Engineer: A tryptophan on a helix marks this site on CheY, the bacterial chemotaxis protein. Our binder is a nanobody, numbered sequentially rather than by an antibody scheme.

The target: MPINKVLVVDDSPTELANIESIVSDAGCLVLTATNGQEALTKAKTEKPDLIFLDIVMPDQDGFSTCRELAGDTDTKNIPVVFVTSKNQKADRVWAQMQGAKGYITKPYSSNEIIDQIKSFQ

The starting binder: QVQLAESGGGLVQPGGSLRLSCSASGGSFVSSIMGWYRQAPGKQRELVASIGPEEYKGTNYADSVKGRFTISRDNVEKRVYLEMNNLKPEDTAVYYCNAVLDDDEYWGQGTQVTVSS

Modelled complex:
Amino acid sequence: MPINKVLVVDDSPTELANIESIVSDAGCLVLTATNGQEALTKAKTEKPDLIFLDIVMPDQDGFSTCRELAGDTDTKNIPVVFVTSKNQKADRVWAQMQGAKGYITKPYSSNEIIDQIKSFQ
Amino acid sequence: QVQLAESGGGLVQPGGSLRLSCSASGGSFVSSIMGWYRQAPGKQRELVASIGPEEYKGTNYADSVKGRFTISRDNVEKRVYLEMNNLKPEDTAVYYCNAVLDDDEYWGQGTQVTVSS
Repeated sequence: MPINKVLVVDDSPTELANIESIVSDAGCLVLTATNGQEALTKAKTEKPDLIFLDIVMPDQDGFSTCRELAGDTDTKNIPVVFVTSKNQKADRVWAQMQGAKGYITKPYSSNEIIDQIKSFQ
Repeated sequence: QVQLAESGGGLVQPGGSLRLSCSASGGSFVSSIMGWYRQAPGKQRELVASIGPEEYKGTNYADSVKGRFTISRDNVEKRVYLEMNNLKPEDTAVYYCNAVLDDDEYWGQGTQVTVSS
């Protein structure tokens, strides 16, 4: 499936702006969310082709958000890629168990984001 | 560093129930991902169920056991459990307790579950 619309989720304005710029420069329409609940709502209403999701967020973390996306028939087929400062094996294992299709550790290069988009094309 | 010991396996009739227990020592139990895997003769070891660290919560089940098996953890006693209901011959396997903590993974020695008439 071609990747045309991408939702990026991060509670940090600086992090959000950085990944938004990379994804936009790759030719995708970019949607943003600053928390888990906003991400769930936009995934359901806007139906992005791919979600980049931070784990560390206030109120609802990215693992919980990913789990809810995977459990909802409207969103379960949208690939979720974590982009996060969490970098231990346990974090990667738990992400995979929640249904994540990719894992990128901060700090990342633009190529890591772009290559992930390409891997779903 | 983390040591895991399983118990509760045995022989049971189809449709029966068993409760597996795994005790953990060493390391930070609260922060670990705990899980149950199984391996039938001639097959690869497969995930049965897992339960997340206390901070993140959440459980995960293989499709073949959803609705029949329940994983739970007791952080005070440092135990993880697998309640297995409506057992079928295809559930026959050695069941292994697993823990993932930080950058390390730990395995128990396994307990045999046999579902047969």

Analyst: Every structure and binding effect we discuss is inferred by computation, not measured.

Engineer: The first step is T59S/L101I. The binder's T59, in CDR2, grazes that tryptophan, W94, while L101 in CDR3 grazes target A90. What happens?

Analyst: The pair gives a poorer predicted binder. S59 brushes target R67 and W94, I101 has no steady partner, and binder D102 loses its backbone hydrogen bond to target K89. CDR3 may be unsettled, though neither change can be singled out.

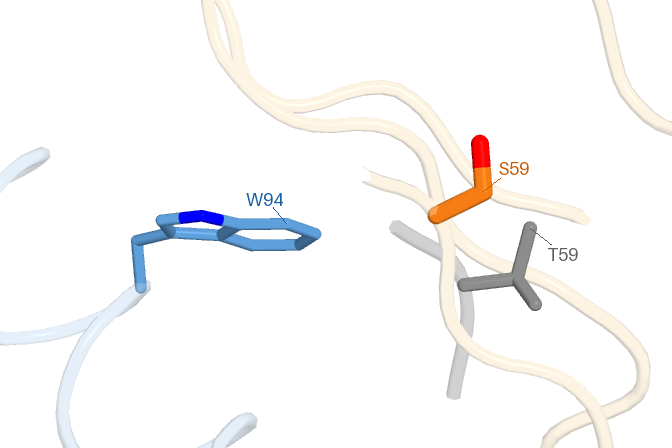
T59S near target W94, with the old side chain gray, the new one orange and target residues blue. In every panel, a dashed line is a polar contact in that particular model; only those that persist from model to model count as bonds in the text.

Engineer: What about G52A in CDR2, where glycine just reaches target W94?

Analyst: A predicted loss. Alanine rests against W94, so the contacts alone don't explain it; the loop may need glycine's small size or backbone freedom.

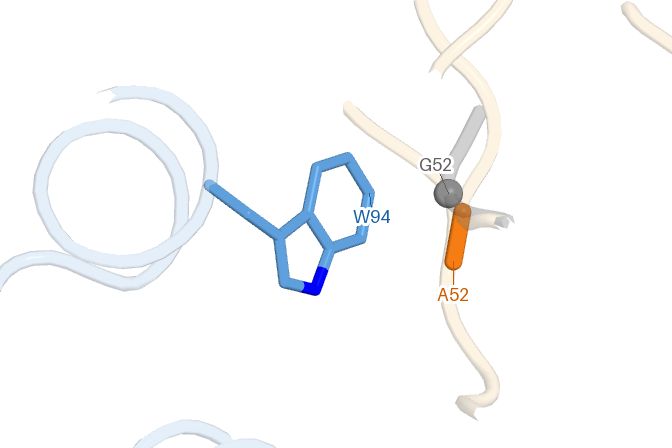
G52A beside target W94.

Engineer: E105 in CDR3 forms a salt bridge with target K89. How does E105S fare?

Analyst: It is a poorer predicted binder. Serine finds no steady contact, and binder D102 loses its backbone bond to K89. The charge pair probably helps hold CDR3 in place.

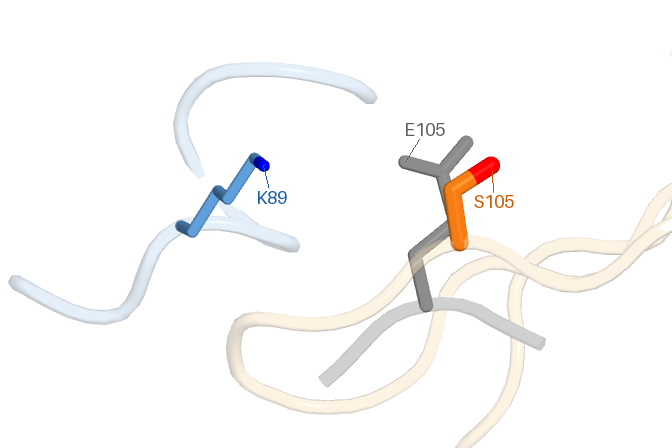
E105S beside target K89.

Engineer: D103 in CDR3 lies against target Q88 and hydrogen-bonds to K89's backbone. And D103P?

Analyst: That brings a predicted loss. Proline only skims K89, and binder D102's backbone bond there disappears. The ring cannot replace aspartate's hydrogen bonding, which likely matters.

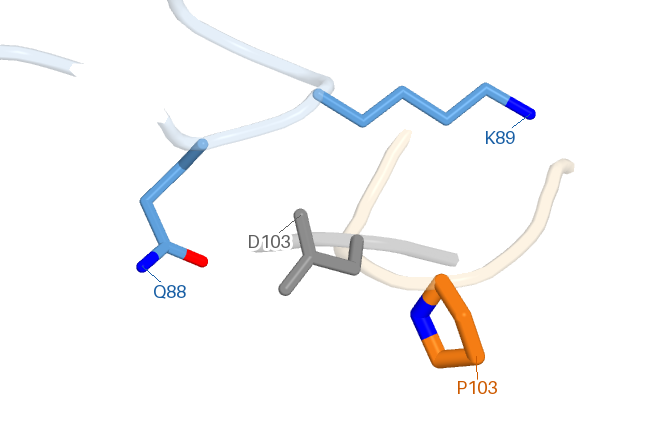
D103P with target Q88 and K89.

Engineer: V100, also in CDR3, sits against target K89, A90 and V93. What does V100P do?

Analyst: It makes a poorer predicted binder. Proline meets target M97 instead, while binder L47 and S50 lose that methionine, suggesting that the constrained backbone rearranges the fit.

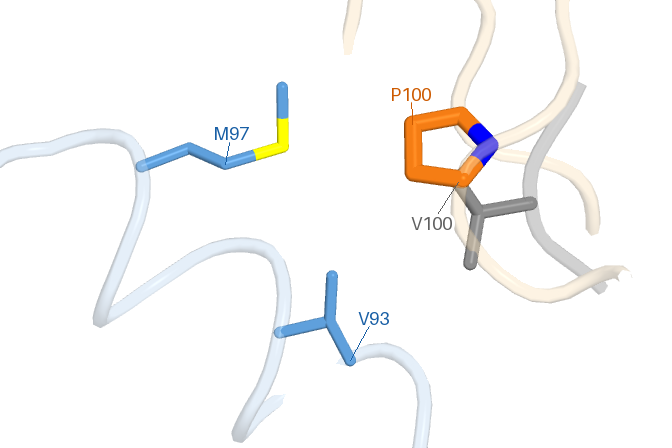
V100P with target V93 and M97, the old binder laid onto the new pose.

Engineer: In CDR1, I33 touches target A90, V93 and W94. What about I33L?

Analyst: Predicted binding is about level, so I33 stays. Leucine trades target A90 for M97, and binder V100 loses target V93. A similar hydrophobic shape seems tolerated.

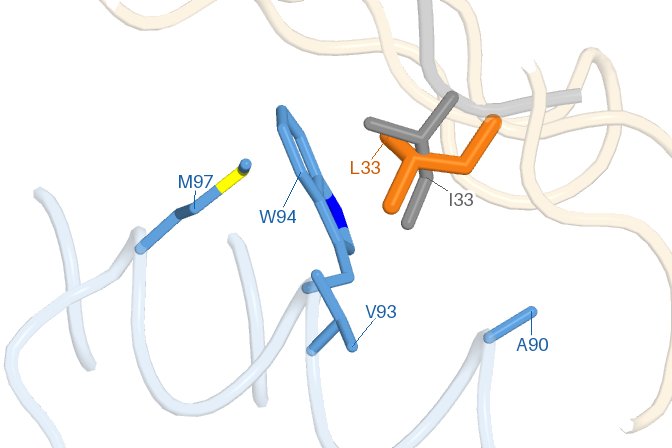
I33L among target A90, V93, W94 and M97.

Engineer: Next is S50F/V100F. S50 in CDR2 contacts target M97, and V100 has target K89, A90 and V93.

Analyst: Together they give a predicted loss. F50 keeps M97 but binder L47 loses it, and F100 retains only V93. Either ring could be crowding its neighbors.

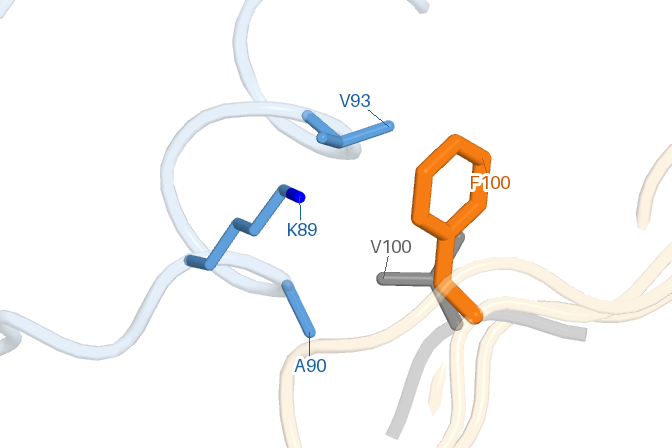
V100F with target K89, A90 and V93.

Engineer: And G52L, at the glycine that brushes target W94?

Analyst: A far poorer predicted binder. Leucine reaches target W94 and M97, while Y56 in CDR2 leaves target D61 and F63 for W94. The added bulk appears to displace that tyrosine.

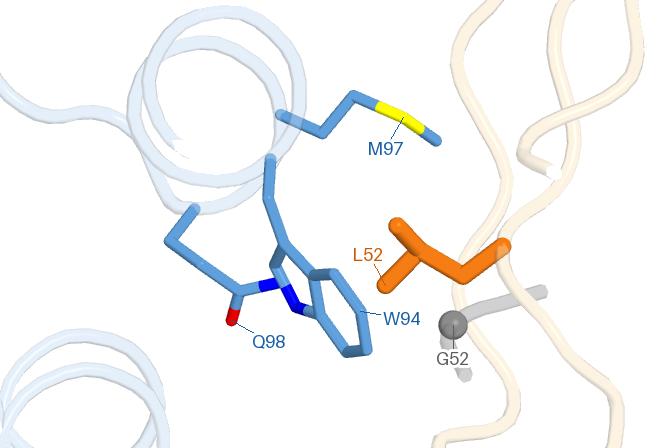
G52L with target W94, M97 and Q98.

Engineer: V100T puts a hydroxyl where valine meets target K89, A90 and V93. The result?

Analyst: A loss in predicted binding. Threonine keeps A90 and V93 but not K89. Its shape resembles valine's, so polarity against a nonpolar patch is the likely cost.

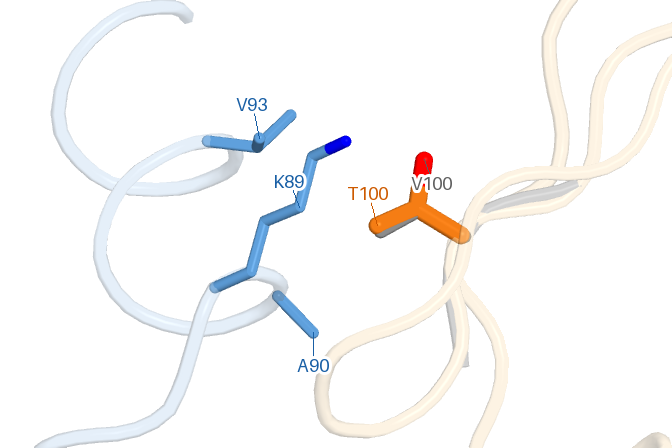
V100T with target K89, A90 and V93.

Engineer: What does G52P make of glycine's light contact with target W94?

Analyst: It is a predicted loss. Proline leans on W94 and polar contacts appear elsewhere, but binder Y56 loses target D61 and binder L47 loses target M97. The rigid ring may reshape CDR2.

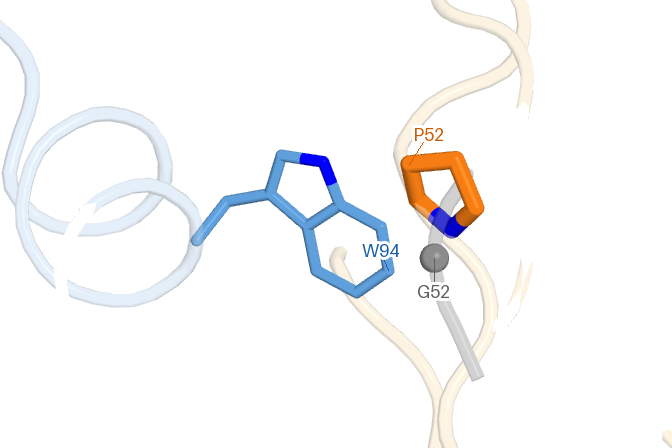
G52P beside target W94.

Engineer: Now S50F/Y56G. Binder S50 touches target M97; Y56 lies against target D61, F63 and K86, hydrogen-bonding to the lysine.

Analyst: The predicted loss is large, and no reliable binding arrangement emerges. Removing the tyrosine's ring and hydroxyl plausibly removes an anchor, but S50F may contribute.

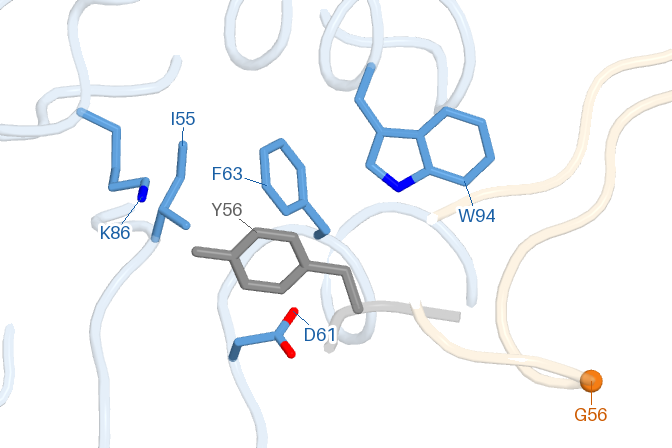
Y56G laid onto the earlier pose, with target I55, D61, F63, K86 and W94.

Engineer: D103N replaces the aspartate that touches target Q88 and bonds to K89's backbone. How does it compare?

Analyst: It is a better predicted binder and becomes the running best. Asparagine keeps the same contacts, so they don't explain the gain. A neutral amide may be easier to withdraw from water while still hydrogen-bonding.

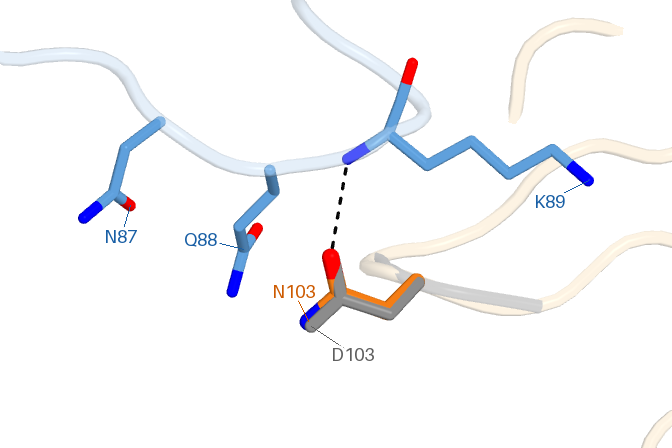
D103N with target N87, Q88 and K89.

Engineer: With N103 carried forward, what about G58V? This CDR2 glycine skims target R67 and W94.

Analyst: A large predicted loss follows. Valine presses against W94, and binder Y56 moves from target D61 and F63 to W94 too. The loop probably cannot accommodate the branched side chain in its original shape.

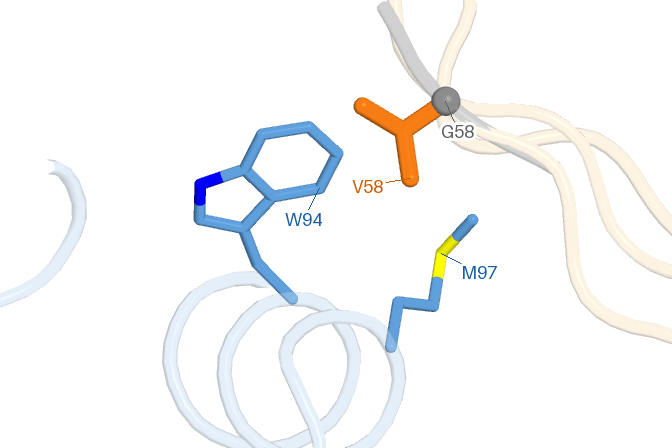
G58V with target W94 and M97, the old binder laid onto the new pose.

Engineer: And Y56I/V100A? In the running best, Y56 touches target I55, D61 and F63 and bonds to K86, while V100 meets target A90 and V93.

Analyst: That is a far poorer predicted binder, with no dependable placement on CheY. Shrinking both side chains likely removes too much contact surface, though their shares are unknown.

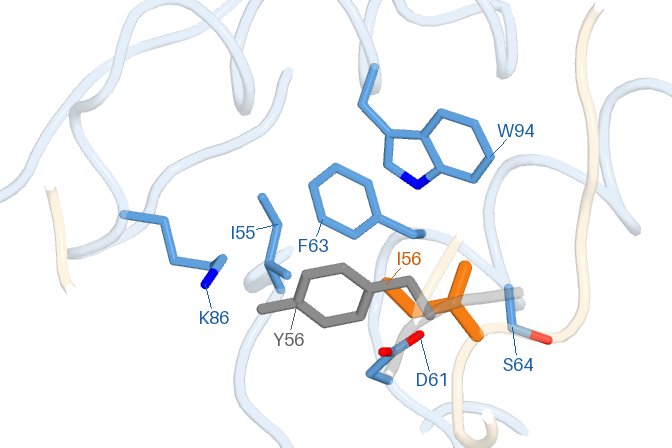
Y56I with target I55, D61, F63, S64, K86 and W94.

Engineer: S50D/G52S alters the serine against target M97 and the glycine grazing target W94. What follows?

Analyst: A large loss in predicted binding. Both new residues contact W94 and D50 keeps M97, but binder L47 loses M97 and binder Y56 loses target D61. Charge beside nonpolar residues, the missing glycine, or both could be responsible.

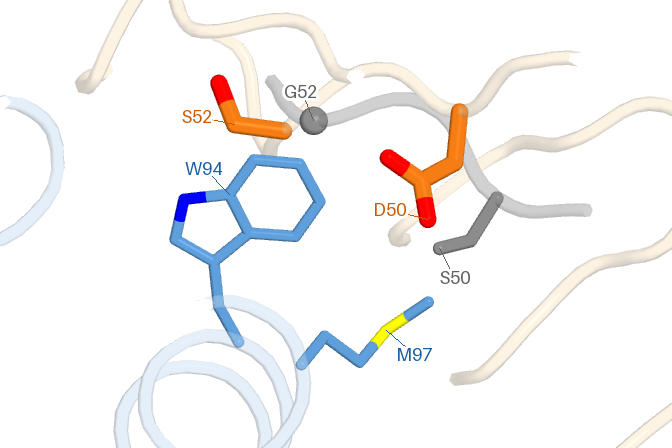
S50D/G52S with target W94 and M97.

Engineer: What about G52M/G58D? Both glycines lightly touch target W94, and G58 also reaches target R67.

Analyst: It is a far poorer predicted binder. Both replacements meet target F63 and W94. D58 forms a salt bridge with R67 and a hydrogen bond to W94, but sits near negatively charged target D61. The pose shifts, and binder L47 and S50 lose target M97. Crowding and repulsion may outweigh the additions.

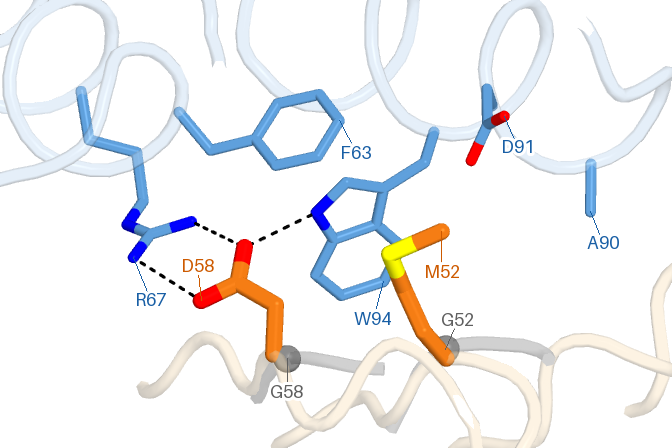
G52M/G58D with target F63, R67, A90, D91 and W94, the old binder laid onto the new pose.

Engineer: The next step is V100I/D102G in CDR3. V100 contacts target A90 and V93; D102 touches target Q88 and bonds backbone to backbone with K89 and A90.

Analyst: A predicted gain, and both changes join the running best. I100 keeps valine's partners, while G102 gives up Q88 but retains the backbone bonds, which need no side chain. Isoleucine may fill the patch better, or glycine may relax the loop; this step cannot separate them.

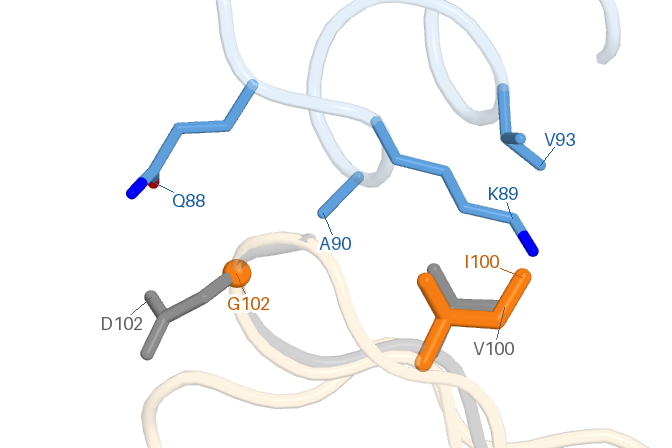
V100I/D102G with target Q88, K89, A90 and V93.

Engineer: On that background, G52 still brushes target W94. How does G52P fare here?

Analyst: Again it is a poorer predicted binder. Proline settles against W94 while binder Y56 loses target I55 and D61, consistent with a distorted CDR2.

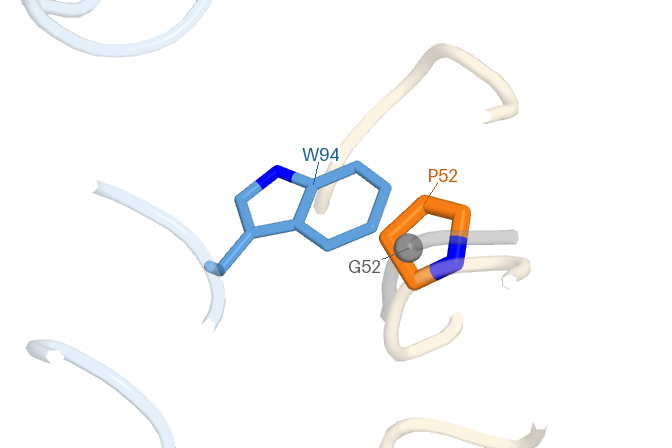
G52P next to target W94.

Engineer: And G58M, at the glycine skimming target R67 and W94?

Analyst: A predicted loss. Methionine spreads across target F63, S64, R67, W94 and Q98, yet binder Y56 loses target I55. The wider contact apparently fails to repay the loss of glycine.

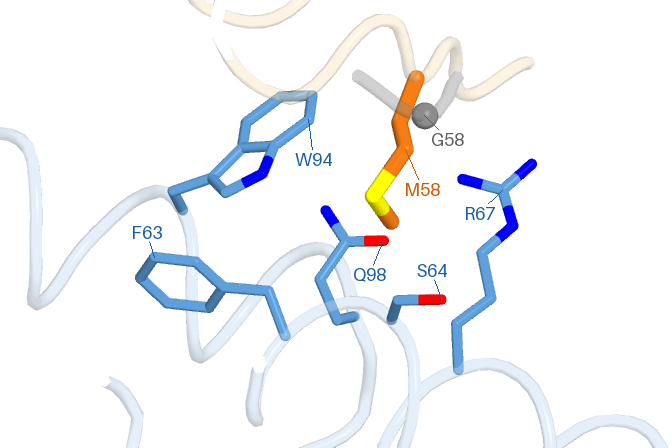
G58M with target F63, S64, R67, W94 and Q98.

Engineer: Which design is best overall?

Analyst: The one carrying V100I/D102G/D103N. It is a far better predicted binder than the start, with a confidently modelled interface.

Its sequence: QVQLAESGGGLVQPGGSLRLSCSASGGSFVSSIMGWYRQAPGKQRELVASIGPEEYKGTNYADSVKGRFTISRDNVEKRVYLEMNNLKPEDTAVYYCNAILGNDEYWGQGTQVTVSS

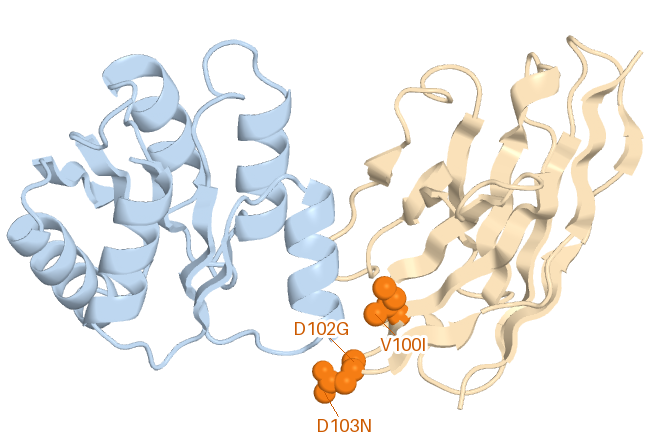
The final complex, with the target pale blue, the binder pale orange and side chains that differ from the start as orange spheres.

Engineer: So what does this target want from a binder?

Analyst: The predictions favor medium-sized aliphatic side chains against its helix: binder I33 and I100 on target A90 and V93, with I33 also reaching W94. Binder S50 and framework residues L47 and N60 surround target M97. Binder position 56 suits tyrosine, which lies against target I55, D61 and F63 and hydrogen-bonds to K86.

In CDR3, they favor backbone bonds from position 102 to target K89 and A90, a neutral amide at 103 beside target Q88, and glutamate at 105 to pair with K89. They argue against proline at binder positions 100 and 103, threonine at 100, and replacing the glycines at 52 and 58, where extra contact with target W94 repeatedly accompanies poorer predicted binding.